The binder covers a largely helical patch of an antibiotic biosynthesis monooxygenase from Hyphomicrobiales, rich in alanine and bordered by glutamates and a short loop. It is a nanobody (VHH), numbered sequentially, as is the target, rather than by an antibody scheme. Every structure and binding verdict here comes from computation, not experiment.

Target sequence: MIVEATNYFAKEGLADAVLKQRREASDIRHRLGLAPGLILLKLEGDGPDVRWECRFASREAYEADRAARAASPDFEEARRAMHRLLVKFERHVSMEADAGGHTFQSG

Starting binder: EVQLVESGGGLVQPGGSLRLSCVGSGRISGILFTGWYRQAPGQEPEFLARIYKGGSTDYADSVKGRFTISRDLAKSTVYLQMDYLKPEDTAVYYCNALDGETLTFAWGQGTQVTVSS

Predicted complex (target, then binder):
């Protein structure tokens, strides 16, 4: 399971505009037949104002999703519009790991 | 350059079946996936199904269990088998393919499916 995440750090006063733009990007994903993903809003602490995550069952599905976005003029325009609203942007791609083995619990 | 031609649309009664074909020609070796979409008048296009180069598939929830995407690599053809058709399935059906080398979509011209008693 591959997880892509994007973290959006808004310019002062623009967090609502960033959320709106991220929703637009998810609408474009839906029209392309791509999973819309999960949108997360900062509740507390230091972190992005808005975060998006999407899960992919395989590397092939992830790579094809990336190519579909790059092939979409609507998505590329949405991406450029988003970046005008940000002071910082982060993108992370991770593989899910098992919870791990248990160590022996000695009394 | 990839070219796609759909066929197999037509008039069918509710509960009936149709099989759509999407024949690809040109430089098809770089295709990452081929998919089916439909569009009814006044609506946004709706994704139905996709088959990836490696053979795996995705389906929209609205058609799972009724529609099946498949392919014949020797004929450069992707199929959409549509079973238990309903009036709500009436639309123009399109296939597309994503060319991973040029990062462009190729679209067919569309084929009309009408489900009516």
């Amino acid at each position: 399971m591959i997880v892509e995440a994007t973290n959006y750090f808004a310019k002062e006063g623009l967090a609502d505009a960033v959320l709106k733009q991220r929703r637009e990007a998810s609408d474009i994903r839906h029209r392309l037949g791509l999973a819309p993903g999960l949108i997360l809003l900062k509740l507390e602490g230091d972190g992005p104002d808005v975060r998006w995550e999407c899960r992919f069952a395989s590397r092939e599905a992830y790579e094809a999703d990336r190519a579909a976005r790059a092939a979409s003029p609507d998505f590329e325009e949405a991406r450029r519009a988003m970046h005008r609203l940000l002071v910082k942007f982060e993108r992370h791609v991770s593989m899910e790991a098992d919870a791990g083995g248990h160590t022996f619990q000695s009394g | 350059e990839v070219q796609l031609v759909e066929s197999g649309g037509g008039l069918v009664q509710p509960g009936g079946s149709l099989r759509l074909s999407c024949v690809g020609s040109g430089r098809i070796s770089g295709i990452l996936f081929t998919g089916w979409y439909r569009q009814a008048p006044g609506q946004e296009p709706e994704f139905l199904a996709r088959i990836y180069k490696g053979g795996s598939t995705d389906y929209a929830d609205s058609v799972k269990g009724r529609f099946t995407i498949s392919r014949d690599l020797a004929k450069s053809t992707v199929y959409l088998q549509m079973d238990y058709l309903k009036p709500e399935d009436t639309a123009v059906y399109y296939c597309n393919a994503l060319d991973g080398e040029t990062l462009t979509f190729a679209w067919g011209q569309g084929t009309q499916v009408t489900v009516s008693s």

Each mutant is compared with the parent, the best design so far. Changed residues always belong to the binder, and the residues they touch to the target.

## Mutant 1

True or false: glycine in place of Lys53, alanine in place of Glu101 and serine in place of Thr104 strengthen predicted binding. Lys53 (CDR2) grazes the target's Glu60; in CDR3, Glu101 has no steady partner and Thr104 brushes Ala71.

Result: False; predicted binding gets much weaker. No reliable pose emerges, which such slight contacts do not explain.

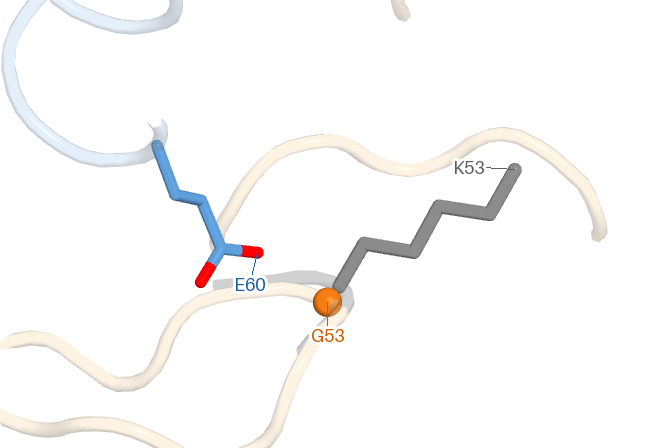
Glycine in place of Lys53 near target Glu60, with old side chains gray, new ones orange and target residues blue. Throughout, dashed lines are the polar contacts of just the one model drawn; a bond that most other predictions lack is treated as absent in the text.

## Mutant 2

How would leucine in place of Phe33, a CDR1 residue resting on the target's Ala64, change engagement?

Result: It sharply weakens predicted engagement, and the binder's placement becomes uncertain. Leucine is also hydrophobic, so the ring's size or flatness probably matters.

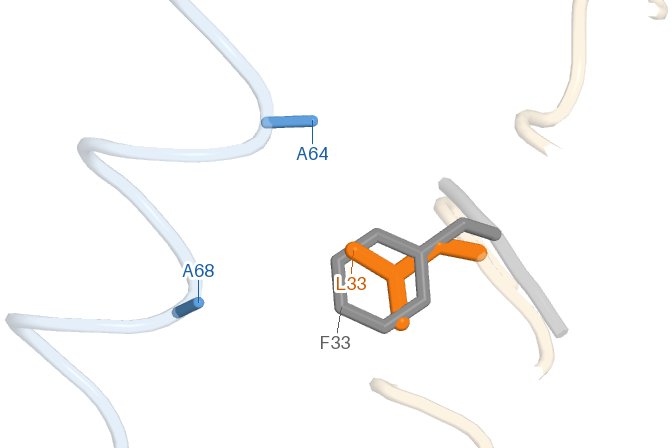
Leucine in place of Phe33, with target Ala64 and Ala68.

## Mutant 3

Phenylalanine in place of Tyr52, aspartate in place of Lys53 and isoleucine in place of Leu103: keep, cut or indifferent? Tyr52 (CDR2) covers the target's Glu60, Ala61 and Ala64, Lys53 skims Glu60, and Leu103 (CDR3) meets Ala67.

Result: Cut; predicted binding worsens greatly, with no dependable pose. Aspartate might repel Glu60, but the other changes could equally be responsible.

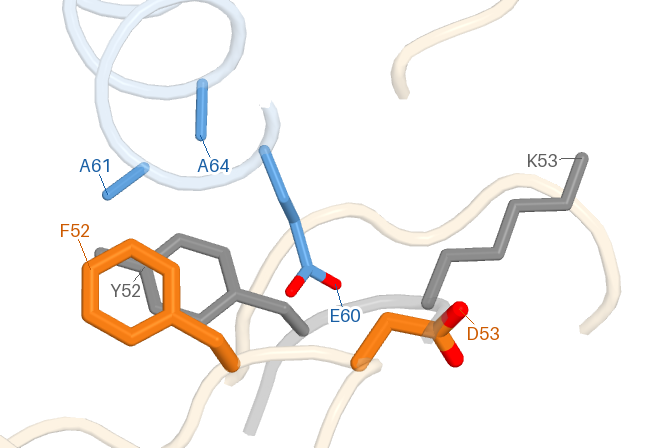
Phenylalanine in place of Tyr52 and aspartate in place of Lys53, with target Glu60, Ala61 and Ala64.

## Mutant 4

Would you expect phenylalanine in place of Arg50, leucine in place of Lys53 and threonine in place of Ser56 to help? In CDR2, Arg50 hydrogen-bonds to the target's Gly33 backbone, while the others graze Glu60.

Result: No, they should greatly hinder engagement. The complex is poorly defined. Phenylalanine cannot supply arginine's hydrogen bond, one possible cause.

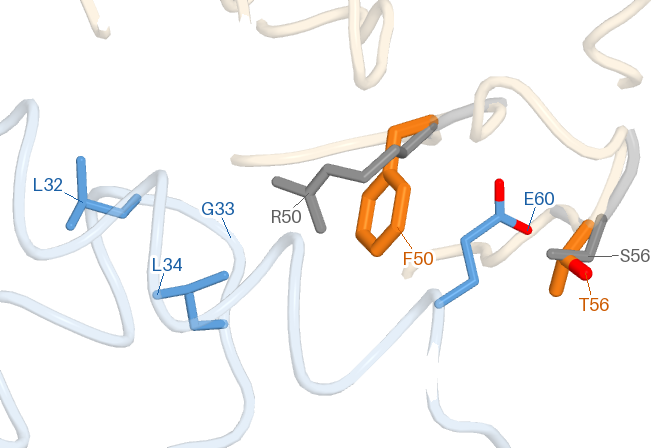
Phenylalanine in place of Arg50 and threonine in place of Ser56, laid onto the parent's pose, with target Leu32, Gly33, Leu34 and Glu60.

## Mutant 5

Tyr52 lies across the target's Glu60, Ala61 and Ala64. Does isoleucine in place of Tyr52 reduce binding?

Result: Yes, predicted binding falls steeply, leaving no convincing pose. A short, branched side chain probably cannot span this stretch of helix as the ring does.

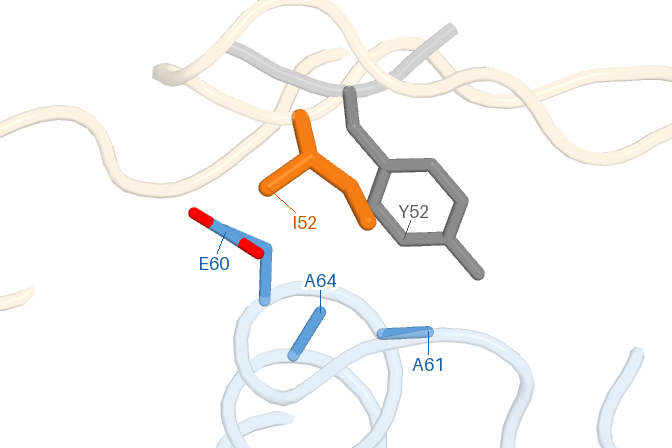
Isoleucine in place of Tyr52, with target Glu60, Ala61 and Ala64.

## Mutant 6

Sort proline in place of Leu103 with serine in place of Thr104: stronger binder, weaker binder or no change? Leu103 sits against the target's Ala67, and Thr104 brushes Ala71.

Result: Stronger predicted binder, and the new parent. Pro103 settles on Ala70 and Ala71, Ser104 still brushes Ala71, and the binder's Leu32 now reaches Ala64. Proline may stiffen CDR3 while fitting snugly against the alanines, though serine's share is unknown.

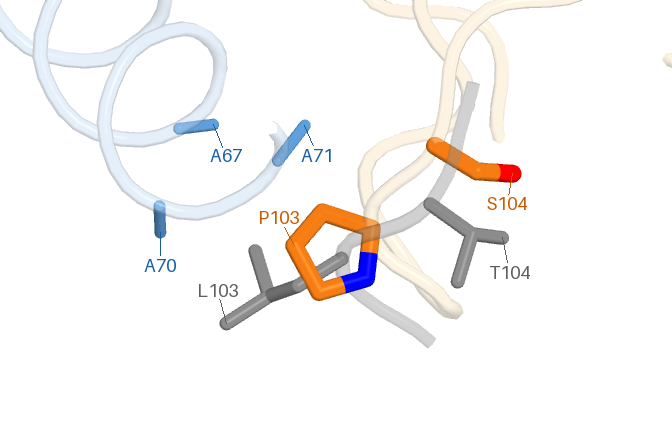
Proline in place of Leu103 and serine in place of Thr104, with target Ala67, Ala70 and Ala71.

## Mutant 7

True or false: phenylalanine in place of Leu32, arginine in place of Phe33 and lysine in place of Pro103 strengthen predicted binding. Both CDR1 residues contact the target's Ala64, and Pro103 contacts Ala70 and Ala71.

Result: False; predicted binding is far weaker, without a settled pose. Alanines offer the new charges no partner, which may contribute.

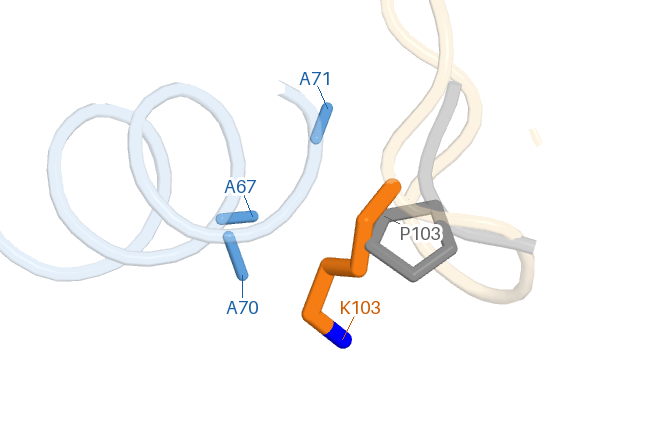
Lysine in place of Pro103, laid onto the parent's pose, with target Ala67, Ala70 and Ala71.

## Mutant 8

How would lysine in place of Ser56 and isoleucine in place of Pro103 change engagement? Ser56 skims the target's Glu60; Pro103 rests on Ala70 and Ala71.

Result: They greatly weaken predicted engagement, and no clear pose remains. Any attraction between lysine and Glu60 seems insufficient, perhaps because CDR3 loses proline's constraint.

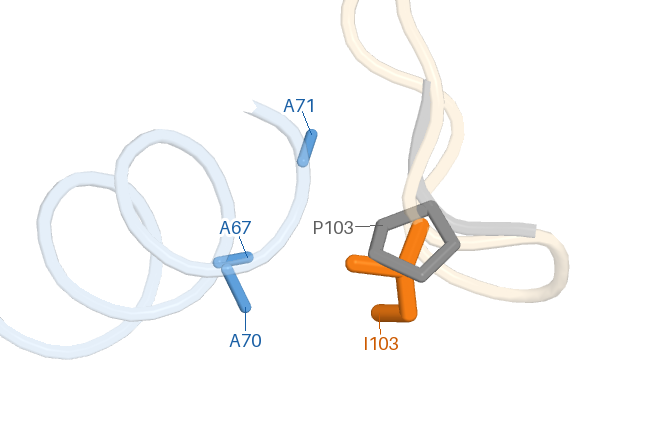
Isoleucine in place of Pro103, with target Ala67, Ala70 and Ala71.

## Mutant 9

Isoleucine in place of Tyr52, tryptophan in place of Leu98 and methionine in place of Pro103: keep, cut or indifferent? Tyr52 covers the target's Glu60, Ala61 and Ala64; Leu98 (CDR3) covers Ala64, Ala67 and Ala68; Pro103 covers Ala70 and Ala71.

Result: Cut; predicted binding is much worse and the pose unreliable. Tryptophan may crowd the helix, but Ile52 was already damaging alone.

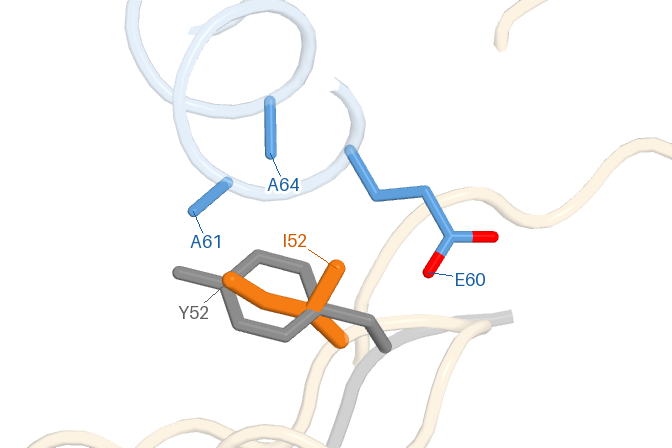
Isoleucine in place of Tyr52, with target Glu60, Ala61 and Ala64.

## Mutant 10

Would you expect arginine in place of both Tyr52 and Gly54 to help? Tyr52 lies on the target's Glu60, Ala61 and Ala64, and Gly54's backbone hydrogen-bonds to Glu60.

Result: No, engagement should suffer badly. The binder cannot be placed with confidence. Positive charge near Glu60 apparently does not make up for the lost ring or the added bulk.

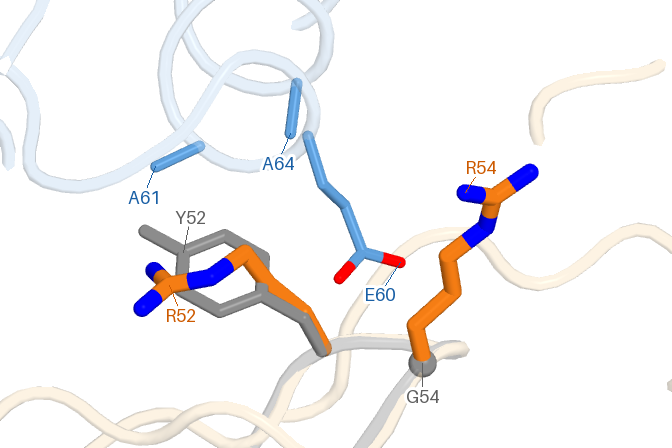
Arginine in place of Tyr52 and Gly54, laid onto the parent's pose, with target Glu60, Ala61 and Ala64.

## Mutant 11

Glu101 has no lasting contact with the target. Does alanine in place of Glu101 reduce binding?

Result: No, predicted binding increases, and this becomes the parent. Ala101 has no steady partner either, so contacts do not explain the gain. With this change and Ser104 both accepted, suspicion for mutant 1 falls on Gly53.

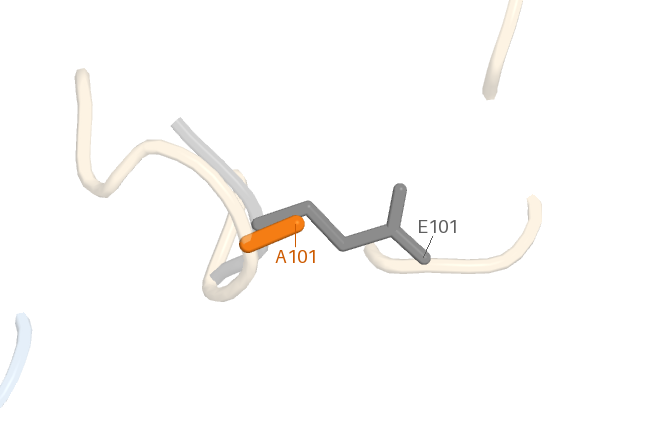
Alanine in place of Glu101, with no target residue near enough to draw.

## Mutant 12

Sort methionine in place of Leu32, serine in place of Gly54 and isoleucine in place of Ser56: stronger, weaker or no change? The binder's Leu32 touches the target's Ala64, Gly54's backbone bonds to Glu60, and Ser56 grazes Glu60.

Result: Stronger predicted binder; all three changes carry forward. Met32 reaches Glu63 as well as Ala64, Ser54 adds a side-chain hydrogen bond to Glu60, and Ile56 still only grazes it. Lys53's backbone now bonds to Glu60, and Pro103 gains Ala67. Methionine's reach and serine's hydroxyl are plausible contributors, neither tested alone.

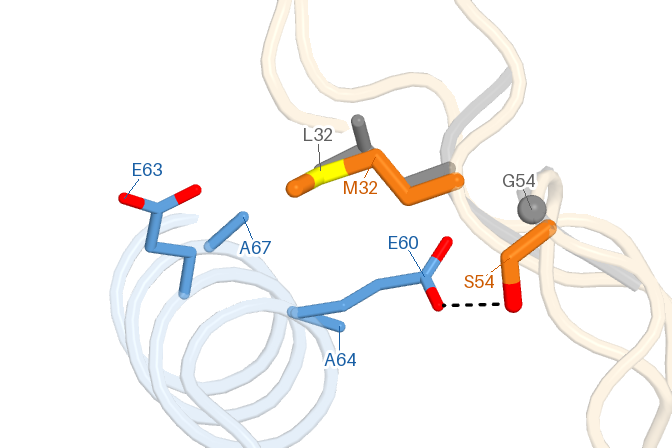
Methionine in place of Leu32 and serine in place of Gly54, with target Glu60, Glu63, Ala64 and Ala67.

## Mutant 13

True or false: glycine in place of Tyr52, which spans the target's Glu60, Ala61 and Ala64, strengthens predicted binding.

Result: False; predicted binding drops drastically, with no trustworthy pose. Even this improved parent seems to depend on the ring's packing.

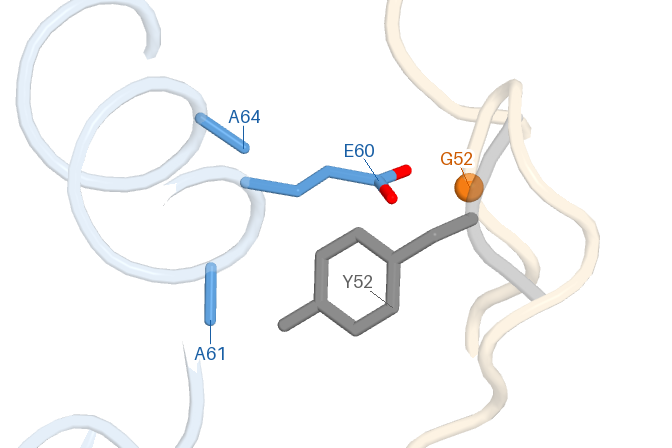
Glycine in place of Tyr52, with target Glu60, Ala61 and Ala64.

## Mutant 14

How would leucine in place of Phe105, a CDR3 residue lying on the target's Ala68 and Ala71, change engagement?

Result: It greatly weakens predicted engagement. Leu105 merely brushes the target's Leu32 and Ala71. Alanines protrude so little that filling the space above them probably takes the larger ring.

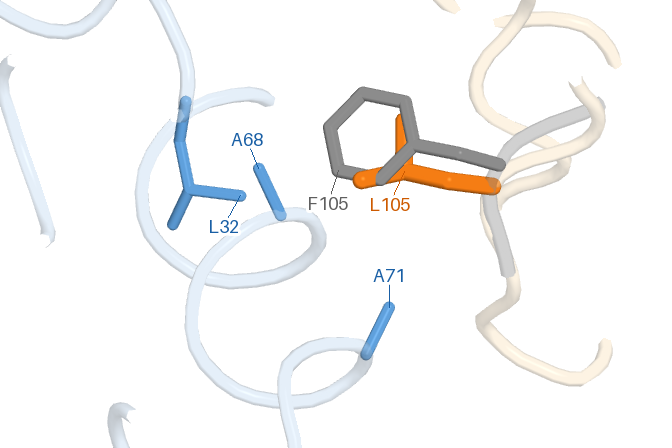
Leucine in place of Phe105, with target Leu32, Ala68 and Ala71.

## Mutant 15

Leucine in place of Met32, tryptophan in place of Phe33 and isoleucine in place of Tyr52: keep, cut or indifferent? All three contact the target's Ala64; Met32 also meets Glu63, and Tyr52 meets Glu60 and Ala61.

Result: Cut; predicted binding worsens greatly. The binder's Leu32 keeps only Ala64, Trp33 shifts to the target's Leu34, Ile52 keeps only Glu60, and Lys53's backbone bond disappears. Thinner coverage of the helix is the likely cost.

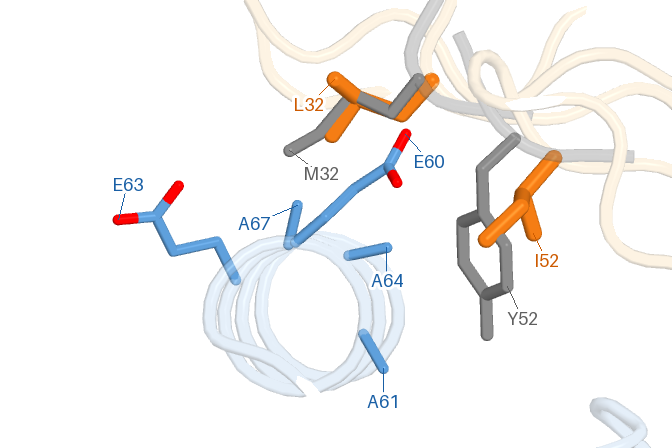
Leucine in place of Met32 and isoleucine in place of Tyr52, with target Glu60, Ala61, Glu63, Ala64 and Ala67.

## Mutant 16

Would you expect isoleucine in place of Tyr52 and proline in place of Ser104 to help? Tyr52 covers the target's Glu60, Ala61 and Ala64; Ser104 skims Ala71.

Result: No, they should severely hinder engagement. The pose is again uncertain. Losing the tyrosine could suffice, so proline's effect stays unknown.

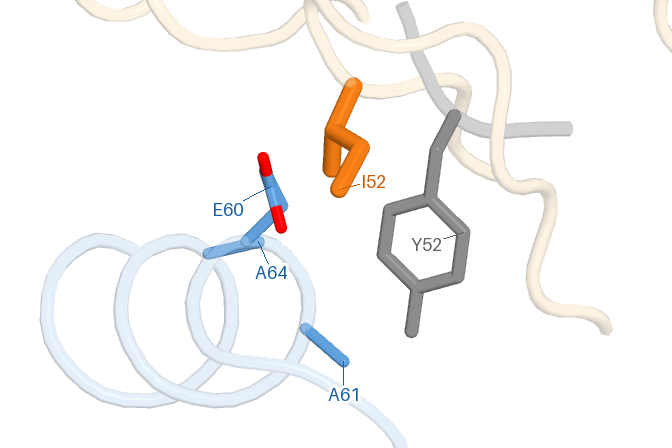
Isoleucine in place of Tyr52, with target Glu60, Ala61 and Ala64.

## Mutant 17

Do glycine in place of Ser54, glycine in place of Ile56 and glutamate in place of Ala101 reduce binding? Ser54 bonds to the target's Glu60 through backbone and side chain, Ile56 grazes it, and Ala101 has no steady partner.

Result: No, predicted binding roughly holds, and the parent stays. Gly54 keeps its backbone bond, while Gly56 and Glu101 make no lasting contact. Lys53 loses its bond to Glu60 and Pro103 loses Ala67. The lost contacts therefore seem dispensable, and Ala101's benefit may depend on context.

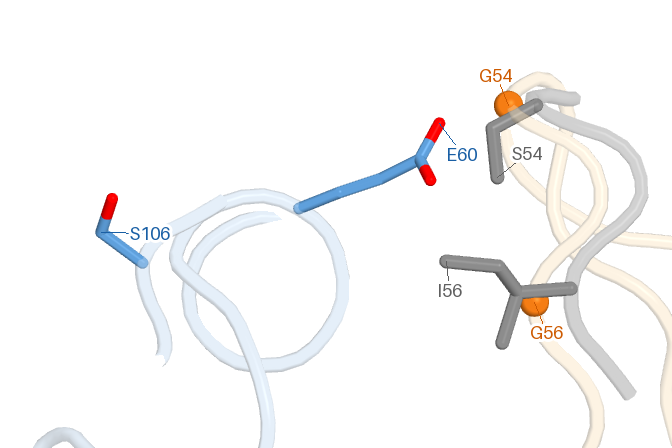
Glycine in place of Ser54 and Ile56, with target Glu60 and Ser106.

## Mutant 18

Sort asparagine in place of Pro103, proline in place of Ser104 and tyrosine in place of Phe105: stronger, weaker or no change? Pro103 contacts the target's Ala67, Ala70 and Ala71, Ser104 brushes Ala71, and Phe105 covers Ala68 and Ala71.

Result: Much weaker predicted binder, with no secure pose. Polar groups may suit the alanines poorly, or moving the proline may reshape CDR3.

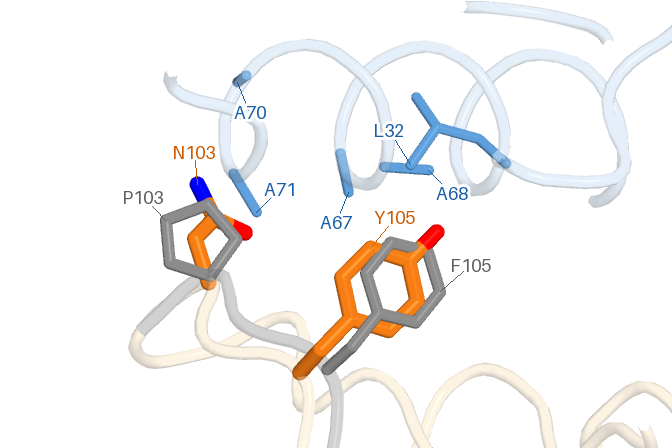
Tyrosine in place of Phe105 and asparagine in place of Pro103, with target Leu32, Ala67, Ala68, Ala70 and Ala71.

## What the target wants

The best design is mutant 12, carrying Met32, Ser54, Ile56, Ala101, Pro103 and Ser104. It is predicted to bind far better than the start, with moderate confidence in its interface.

Final binder: EVQLVESGGGLVQPGGSLRLSCVGSGRISGIMFTGWYRQAPGQEPEFLARIYKSGITDYADSVKGRFTISRDLAKSTVYLQMDYLKPEDTAVYYCNALDGATPSFAWGQGTQVTVSS

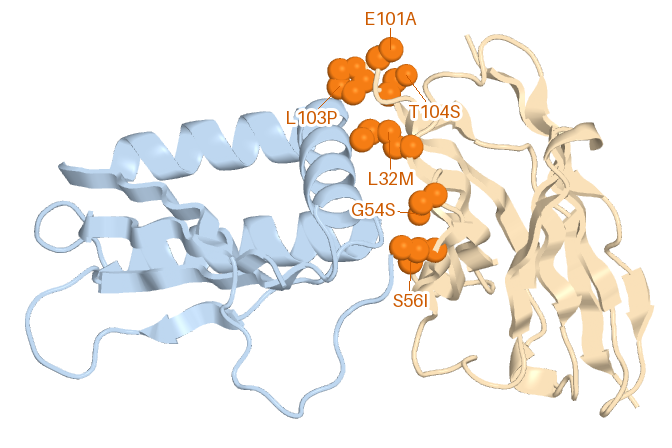
The final complex, with the target pale blue, the binder pale orange and side chains that differ from the start as orange spheres.

The predictions favor close, nonpolar coverage of the target's helix from Glu60 to Ala71. The clearest needs are the binder's aromatic Phe33, Tyr52 and Phe105, each costly to replace alone with a smaller residue. Leu98, Pro103 and Met32 extend that coverage, although none was changed in isolation.

At the edges, the modelled binder hydrogen-bonds to the target's backbone, Tyr37 to Leu32 and Arg50 to Gly33, with Phe47 also resting on Gly33; the framework residues Tyr37 and Phe47 go untested. The backbone at binder position 54 bonds to Glu60 with either glycine or serine, and positions 56 and 101 allow some variety.

The predictions argue most firmly against shrinking the aromatic rings. More tentatively, since these changes always came with others, they argue against replacing Arg50, Lys53 or Pro103, or setting charged side chains against the target's alanines.